Designing a minibinder against a Clostridiales RNA 2',3'-cyclic phosphodiesterase

Target sequence: MFLFIAVNFDDATKNKLGGITRLLAAGATSGNFTATDNFHLTLVFIGETSEDKLPLITRVLDSVTQKPFLLSLGGLGKFGRSGGDIWWFGVKQNPALSGLNSFISEGLRERGFDIERRAYRPHITLGRQVIPGPGFESAAFEATLPLLNIWVKRISLMKSERIRGQIKYFEVYGKDLE

Starting binder, 74 residues: DEDEDEALSAFYALARRLAAQLVRSDNPTEAARARAISEMRAFAEANGLDGITREEIFDLFHDYLDEFEELKNQ

Predicted starting complex, target first:
Amino acid sequence: MFLFIAVNFDDATKNKLGGITRLLAAGATSGNFTATDNFHLTLVFIGETSEDKLPLITRVLDSVTQKPFLLSLGGLGKFGRSGGDIWWFGVKQNPALSGLNSFISEGLRERGFDIERRAYRPHITLGRQVIPGPGFESAAFEATLPLLNIWVKRISLMKSERIRGQIKYFEVYGKDLE
Amino acid sequence: DEDEDEALSAFYALARRLAAQLVRSDNPTEAARARAISEMRAFAEANGLDGITREEIFDLFHDYLDEFEELKNQ
């Protein structure tokens, strides 16, 4: 099974991100844009894992003591790629979020999981392989985008499944922050 | 530089080739997809492509797989 740990969004937040994504798509020649139901913020990517190792992951999540916190989303960015860039909506710097990434990543490494050691770069993918259209002005577009504030109350262990040729995400476990 | 650009180009070509091979099977299994992703990761490591994350490899492979499945159905 393919696993990652994420912060999920309510329907109102997903719909706002969907609106931003549709405006980006309208300004692009081509791209693979994130479906509204698939918006999330990856906290820790795990990858392929055998089902019998799930308890090791859930024990790390159960040990989280972080209380609910406010997270601000905003800004537009991209990662340069050959054949089309990755475009993302930004996440404002947040010590609670960074602390969760560090705590969970270290807890998983101690239990034998191969977890990325590079610096955490939180972002919300809007599209991949995006080629901007003629006349697209990214700075002008960014200036129109809202700041979104969300209340982080739960972290989720997500399974990626391929259903009818599309990636879908399912929560298989969750930890409520208290 | 030109060596990194060639390695990146070869990496994207590998990803496309692996996705195309799996689409021909009509029902790519989770195990077959995992093996393709592992091969892409090994290539990136062997060629010093340190900027490509495991999550990005997963996403890129599935983007190509979805693209080729759509083309197959046309």

The target is the RNA 2',3'-cyclic phosphodiesterase of a Clostridiales bacterium. Its site combines nonpolar strand residues (Phe2, Phe45, Ile86, Ile167) with basic side chains (Arg81, Arg118, Arg128, Arg162) and acidic ones (Glu48, Asp114, Glu116). The binder meets it mainly through its second and third helices. All structures and binding effects described here are computed predictions, and none is a measurement. Each variant is compared with its parent, the best design up to that point.

1. Would Asp59→Gln be a step backward for this binder? Yes, predicted binding worsens sharply. In the parent, Asp59 on helix 3 lies against the target's Arg128 and forms a salt bridge with it. Glutamine is longer and uncharged, and the variant has no reliably modelled pose. Loss of the charge pair is a plausible cause, although the extra length may also matter.

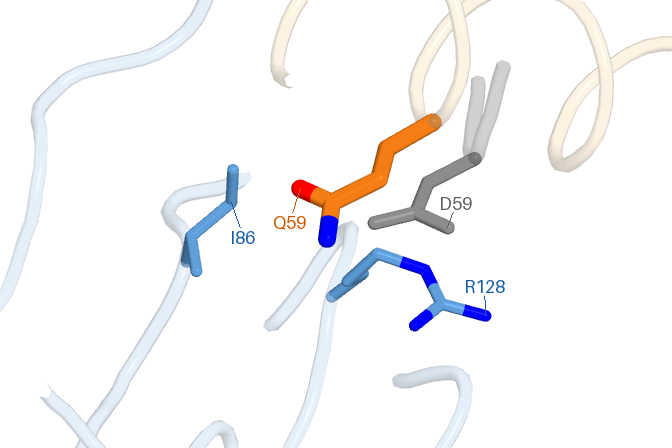
Asp59→Gln beside the target's Ile86 and Arg128, with the old side chain in gray, the new one in orange and target residues in blue. In every panel, a dashed line is a polar contact in that particular model; the description keeps to bonds found in a majority of the models.

2. Is it worth making Glu30→Tyr and Glu55→Leu together? Probably not; binding is predicted to fall a long way. Glu30 on helix 2 hydrogen-bonds to the backbone of the target's Met1 and touches Met1 and Phe2. Glu55 on helix 3 hydrogen-bonds to the target's Thr42 and rests on Thr42 and Phe45. Leucine cannot make such a bond, and tyrosine puts a bulky ring where a flexible acid was. No dependable pose emerges, and either substitution could be responsible.

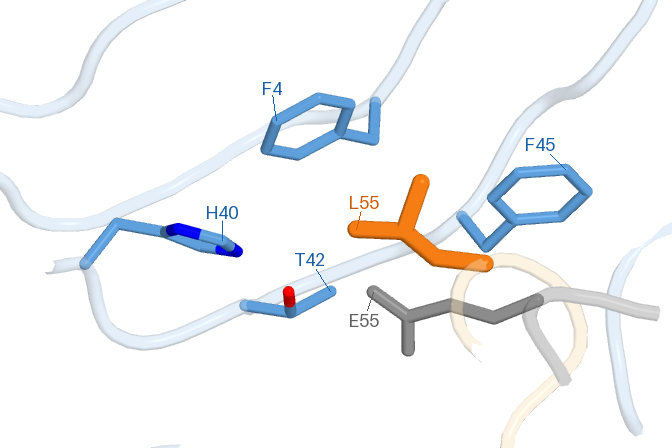
Glu55→Leu with the target's Phe4, His40, Thr42 and Phe45.

3. Is the variant carrying Glu30→Gln and Glu69→Arg expected to bind less well than the parent? Yes, much weaker binding is predicted. Gln30 still touches the target's Phe2, but it hydrogen-bonds to Glu48 instead of the Met1 backbone, and the binder's Ala34 slips off Phe2. On helix 3, Glu69 has a salt bridge with the target's Arg162, whereas Arg69 finds no lasting partner. Placing like charges together may be costly, but that effect cannot be separated from the change at position 30.

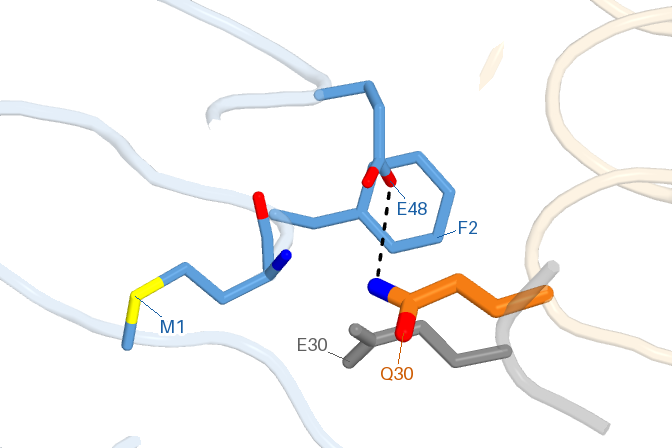
Glu30→Gln with the target's Met1, Phe2 and Glu48.

4. After Glu56→Trp and His62→Phe, how well is this binder predicted to bind? Less well than before, by prediction. Both positions are on helix 3. Trp56 keeps the contact with the target's Ile86 but gives up the salt bridge to Arg81, while Phe62 touches the target's Phe2 and Arg162 where histidine touched Ile167. The pose shifts: the binder's Asp5 now pairs with Arg81, but Glu30 loses its bond to Met1, and both Glu30 and Ala34 leave Phe2. The added aromatic bulk seems to disturb more than it supplies.

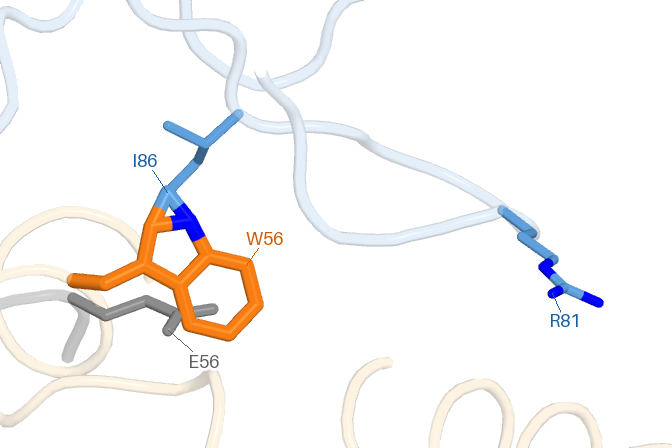
Glu56→Trp with the target's Arg81 and Ile86.

5. Consider Arg41→Gly. Does it raise, lower or preserve binding? It is predicted to lower it greatly. Arg41 reaches from helix 2 to form a salt bridge with the target's Asp114. Glycine removes that link and also tends to destabilize helices. Either effect could explain why the variant cannot be placed on the target with confidence.

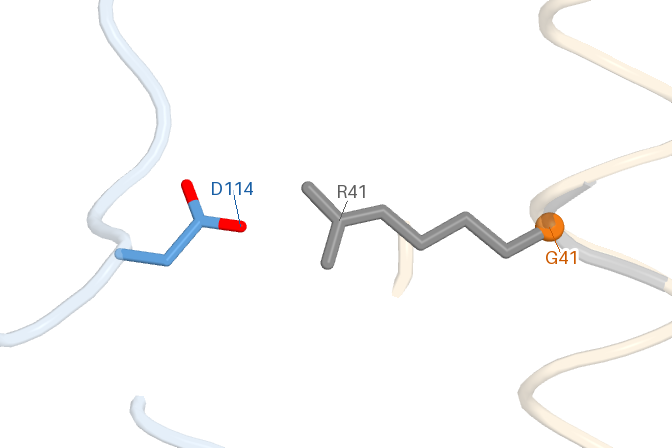
Arg41→Gly, with the variant laid onto the parent's pose, near the target's Asp114.

6. Is Tyr64→Thr likely to harm binding? No, it is predicted to be about neutral. Tyr64 on helix 3 only grazes the target's Gln129, and the smaller threonine makes no persistent contact. The ring apparently contributes little to the interface. The starting design remains the parent.

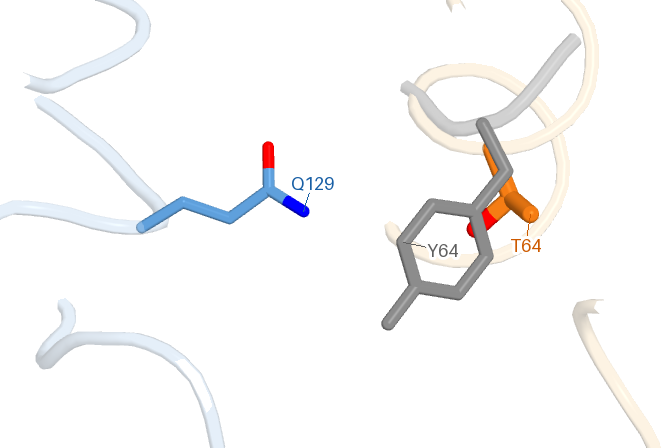
Tyr64→Thr near the target's Gln129.

7. Would Asp59→Asn set the binder back? Yes, modelled binding worsens. Asparagine is close to aspartate in size and still lies against the target's Arg128, but it cannot form the salt bridge. The binder's Arg54 gains salt bridges with the target's Asp114 and Glu116 while losing a bond to the Ile46 backbone, which does not make up the difference. The decline is smaller than with glutamine, suggesting that shape helps at position 59 but that charge is needed too.

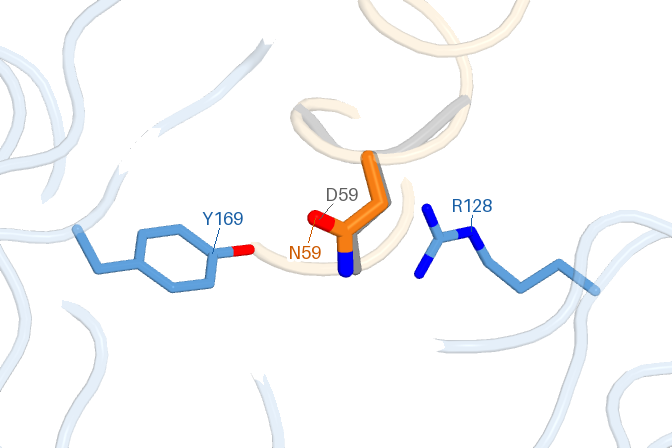
Asp59→Asn with the target's Arg128 and Tyr169.

8. Is Ala34→Glu worth making? Probably not; a large fall in binding is predicted. Ala34 on helix 2 fits against the target's Phe2 and Glu48. Glutamate keeps only the Glu48 contact, bringing acid next to acid, and the binder's Glu30 also loses touch with Phe2. New contacts between the binder's His62 and the target's Arg162 do not compensate. This spot appears to suit a small, nonpolar side chain.

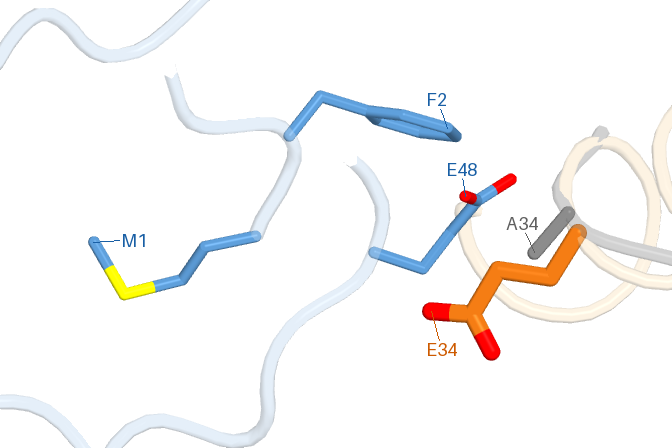
Ala34→Glu with the target's Met1, Phe2 and Glu48.

9. Is the Asp66→Thr variant expected to bind less well than the parent? No, better binding is predicted. Asp66 on helix 3 forms a salt bridge with the target's Arg162, whereas threonine hydrogen-bonds to the backbone of the target's Gly165. The trade may be affordable because the binder's Glu69 also pairs with Arg162. The binder's Arg54 exchanges its bond to the Ile46 backbone for a salt bridge with Asp114, but it does so in variants 3 and 7 as well, so that is a poor explanation for the gain. This variant becomes the parent.

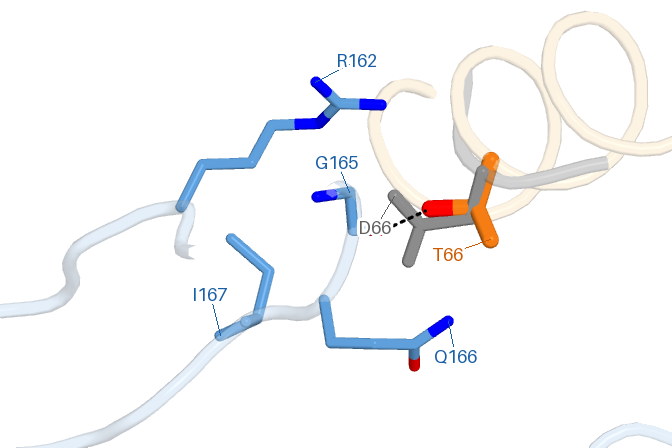
Asp66→Thr with the target's Arg162, Gly165, Gln166 and Ile167.

10. After Tyr12→Glu and Glu30→Arg, how well is the binder expected to bind? Less well than before, according to the prediction. In this parent, Tyr12 on helix 1 rests on the target's Arg81 and Ser82. Glu12 leaves Arg81 but hydrogen-bonds to Ser82 and to the backbone at Ser82 and Gly83. Arg30 touches the target's Met1 and Phe2 and gains a salt bridge with Glu48, but lacks the bond to the Met1 backbone. The new polar contacts may not repay what is lost, though the cost cannot be assigned to either substitution.

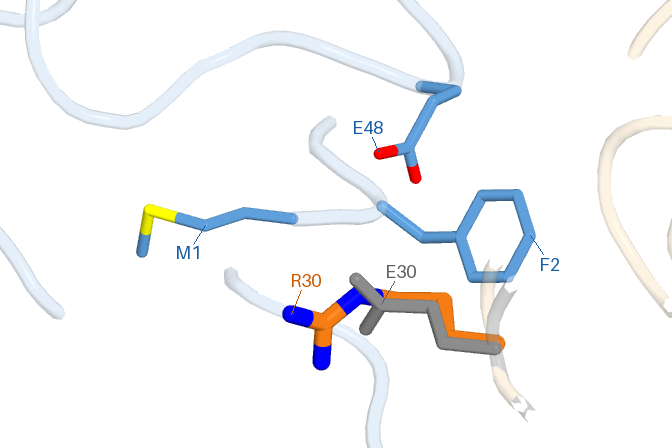
Glu30→Arg with the target's Met1, Phe2 and Glu48.

11. Consider Arg54→Gly. Does binding rise, fall or hold? It falls steeply in the prediction. Arg54 on helix 3 lies against the target's Phe45 and Glu116, engages Asp114 through both a salt bridge and a bond to its backbone, and uses its own backbone to bond to Glu116. Arginine suits this patch because it combines a long stem for packing with a positive tip. Glycine offers neither and may loosen the helix, and no convincing pose is found.

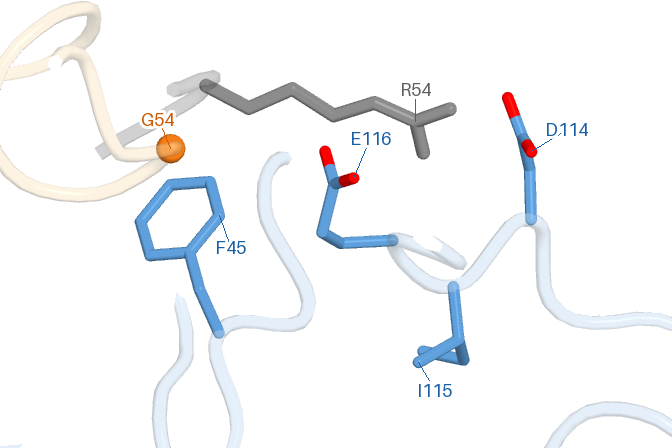
Arg54→Gly with the target's Phe45, Asp114, Ile115 and Glu116.

12. Are Phe11→Leu and Tyr64→Thr together likely to be harmful? No, they are predicted to be beneficial. Position 11 on helix 1 has no stable target contact with either side chain, and Thr64 again gives up only a faint touch on the target's Gln129. The binder's Leu8 takes over from Tyr12 in packing against the target's Arg81, hinting that helix 1 settles differently, but the contacts do not really explain the gain. Tyr64→Thr was neutral alone on an earlier parent, so the benefit could come from Leu11 or from the combination. Both substitutions join Thr66 in the new parent.

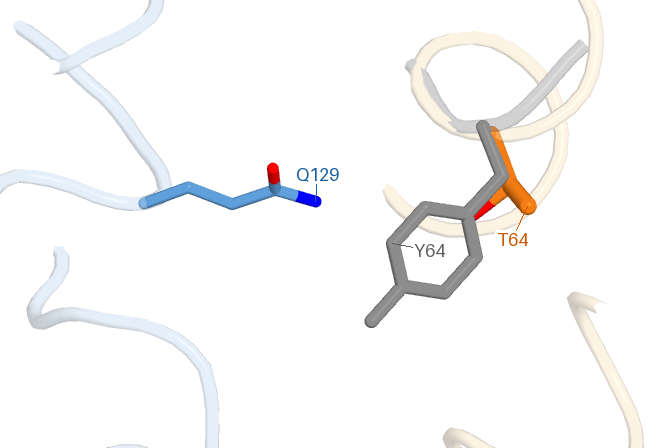
Tyr64→Thr, made here together with Phe11→Leu, near the target's Gln129.

13. Would Asp5→Arg with Arg33→Gln be a step backward? No, the prediction is more like standing still. Position 5 on helix 1 has no consistent contact before or after. On helix 2, Arg33 lies against the target's Arg162, while Gln33 touches Phe2 instead, and the binder's His62 picks up packing and hydrogen bonds with Arg162. These exchanges may roughly cancel, and the parent is kept.

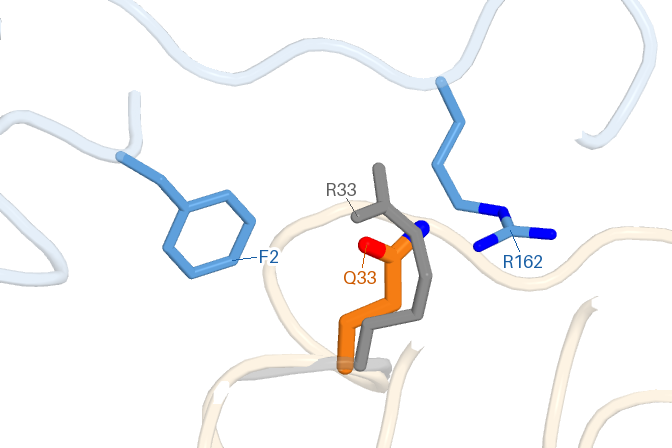
Arg33→Gln with the target's Phe2 and Arg162.

14. Is Asp59→Ala worth making? Probably not; binding is predicted to drop substantially. Alanine loses both the salt bridge and the packing against the target's Arg128, and the binder adopts a different pose. Taken with the glutamine and asparagine variants, this suggests that a short, negatively charged side chain here helps hold the whole binder in place.

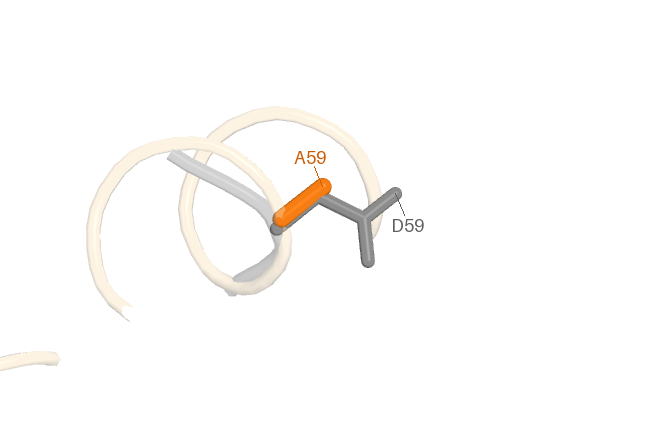
Asp59→Ala, with the parent laid onto the new pose and no target residue close enough to be drawn.

15. Is the Ser9→Leu variant expected to bind less well than the parent? No, comparable binding is predicted. Ser9 on helix 1 hydrogen-bonds to the target's Ser82, and leucine packs against that residue instead. The binder's Tyr12 gains a bond to the Ser82 backbone, while Thr66 loses one that it makes to the target's Arg162 in this parent. Position 9 seems to tolerate either kind of contact, and the substitution is not carried forward.

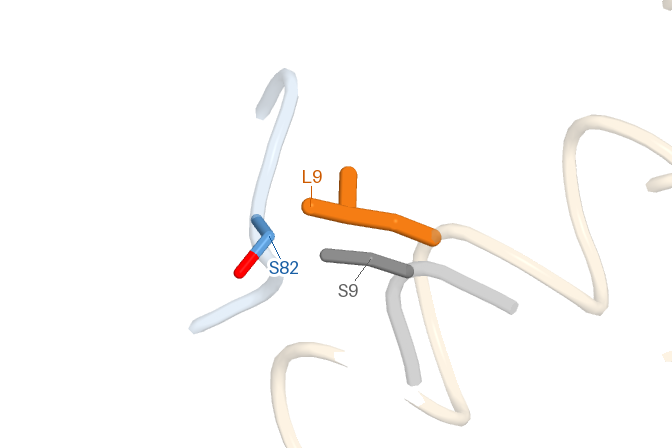
Ser9→Leu with the target's Ser82.

The best design overall is variant 12, which carries Phe11→Leu, Tyr64→Thr and Asp66→Thr. It is predicted to bind far better than the starting design, and its interface is modelled with confidence.

Final binder: DEDEDEALSALYALARRLAAQLVRSDNPTEAARARAISEMRAFAEANGLDGITREEIFDLFHDTLTEFEELKNQ

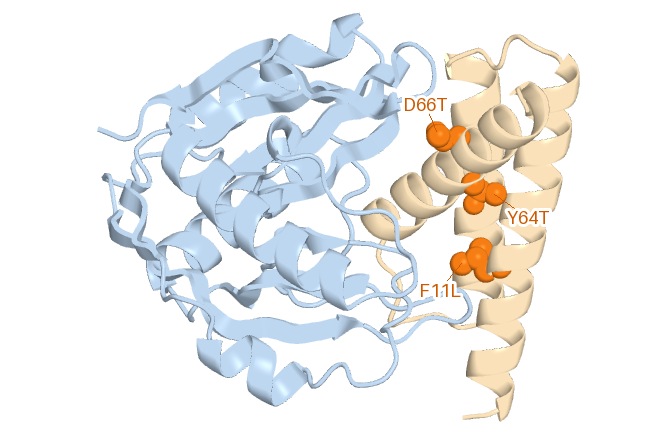
The final complex, with the target in pale blue, the binder in pale orange and the side chains that differ from the start as orange spheres.

The predictions favor a binder that matches the target's charges at particular points. The clearest needs are aspartate at binder position 59, facing the target's Arg128, and arginines at 41 and 54, facing Asp114, although those arginines are compared only with glycine. Binder position 34 is best left small and nonpolar against the target's Phe2. At position 66, threonine bonding to the target's Gly165 backbone and Arg162 is preferred over aspartate, so not every salt bridge needs preserving.

The favored design also keeps glutamates at 30, 55, 56 and 69, facing the target's Met1, Thr42, Arg81 and Arg162 respectively, and His62 against Ile167. The evidence for these is weaker because they are changed only in pairs. The binder's Ile37 and Phe58 supply nonpolar packing on the target's Phe2, with Phe58 also reaching Phe45 and Ile167, but neither is varied. Binder positions 5, 9, 33 and 64 appear more forgiving, and Leu11 with Thr64 is favored despite making no steady target contact. The predictions argue against neutralizing position 59, placing an acid at 34, putting glycine at 41 or 54, and introducing large aromatics at 56 and 62 together.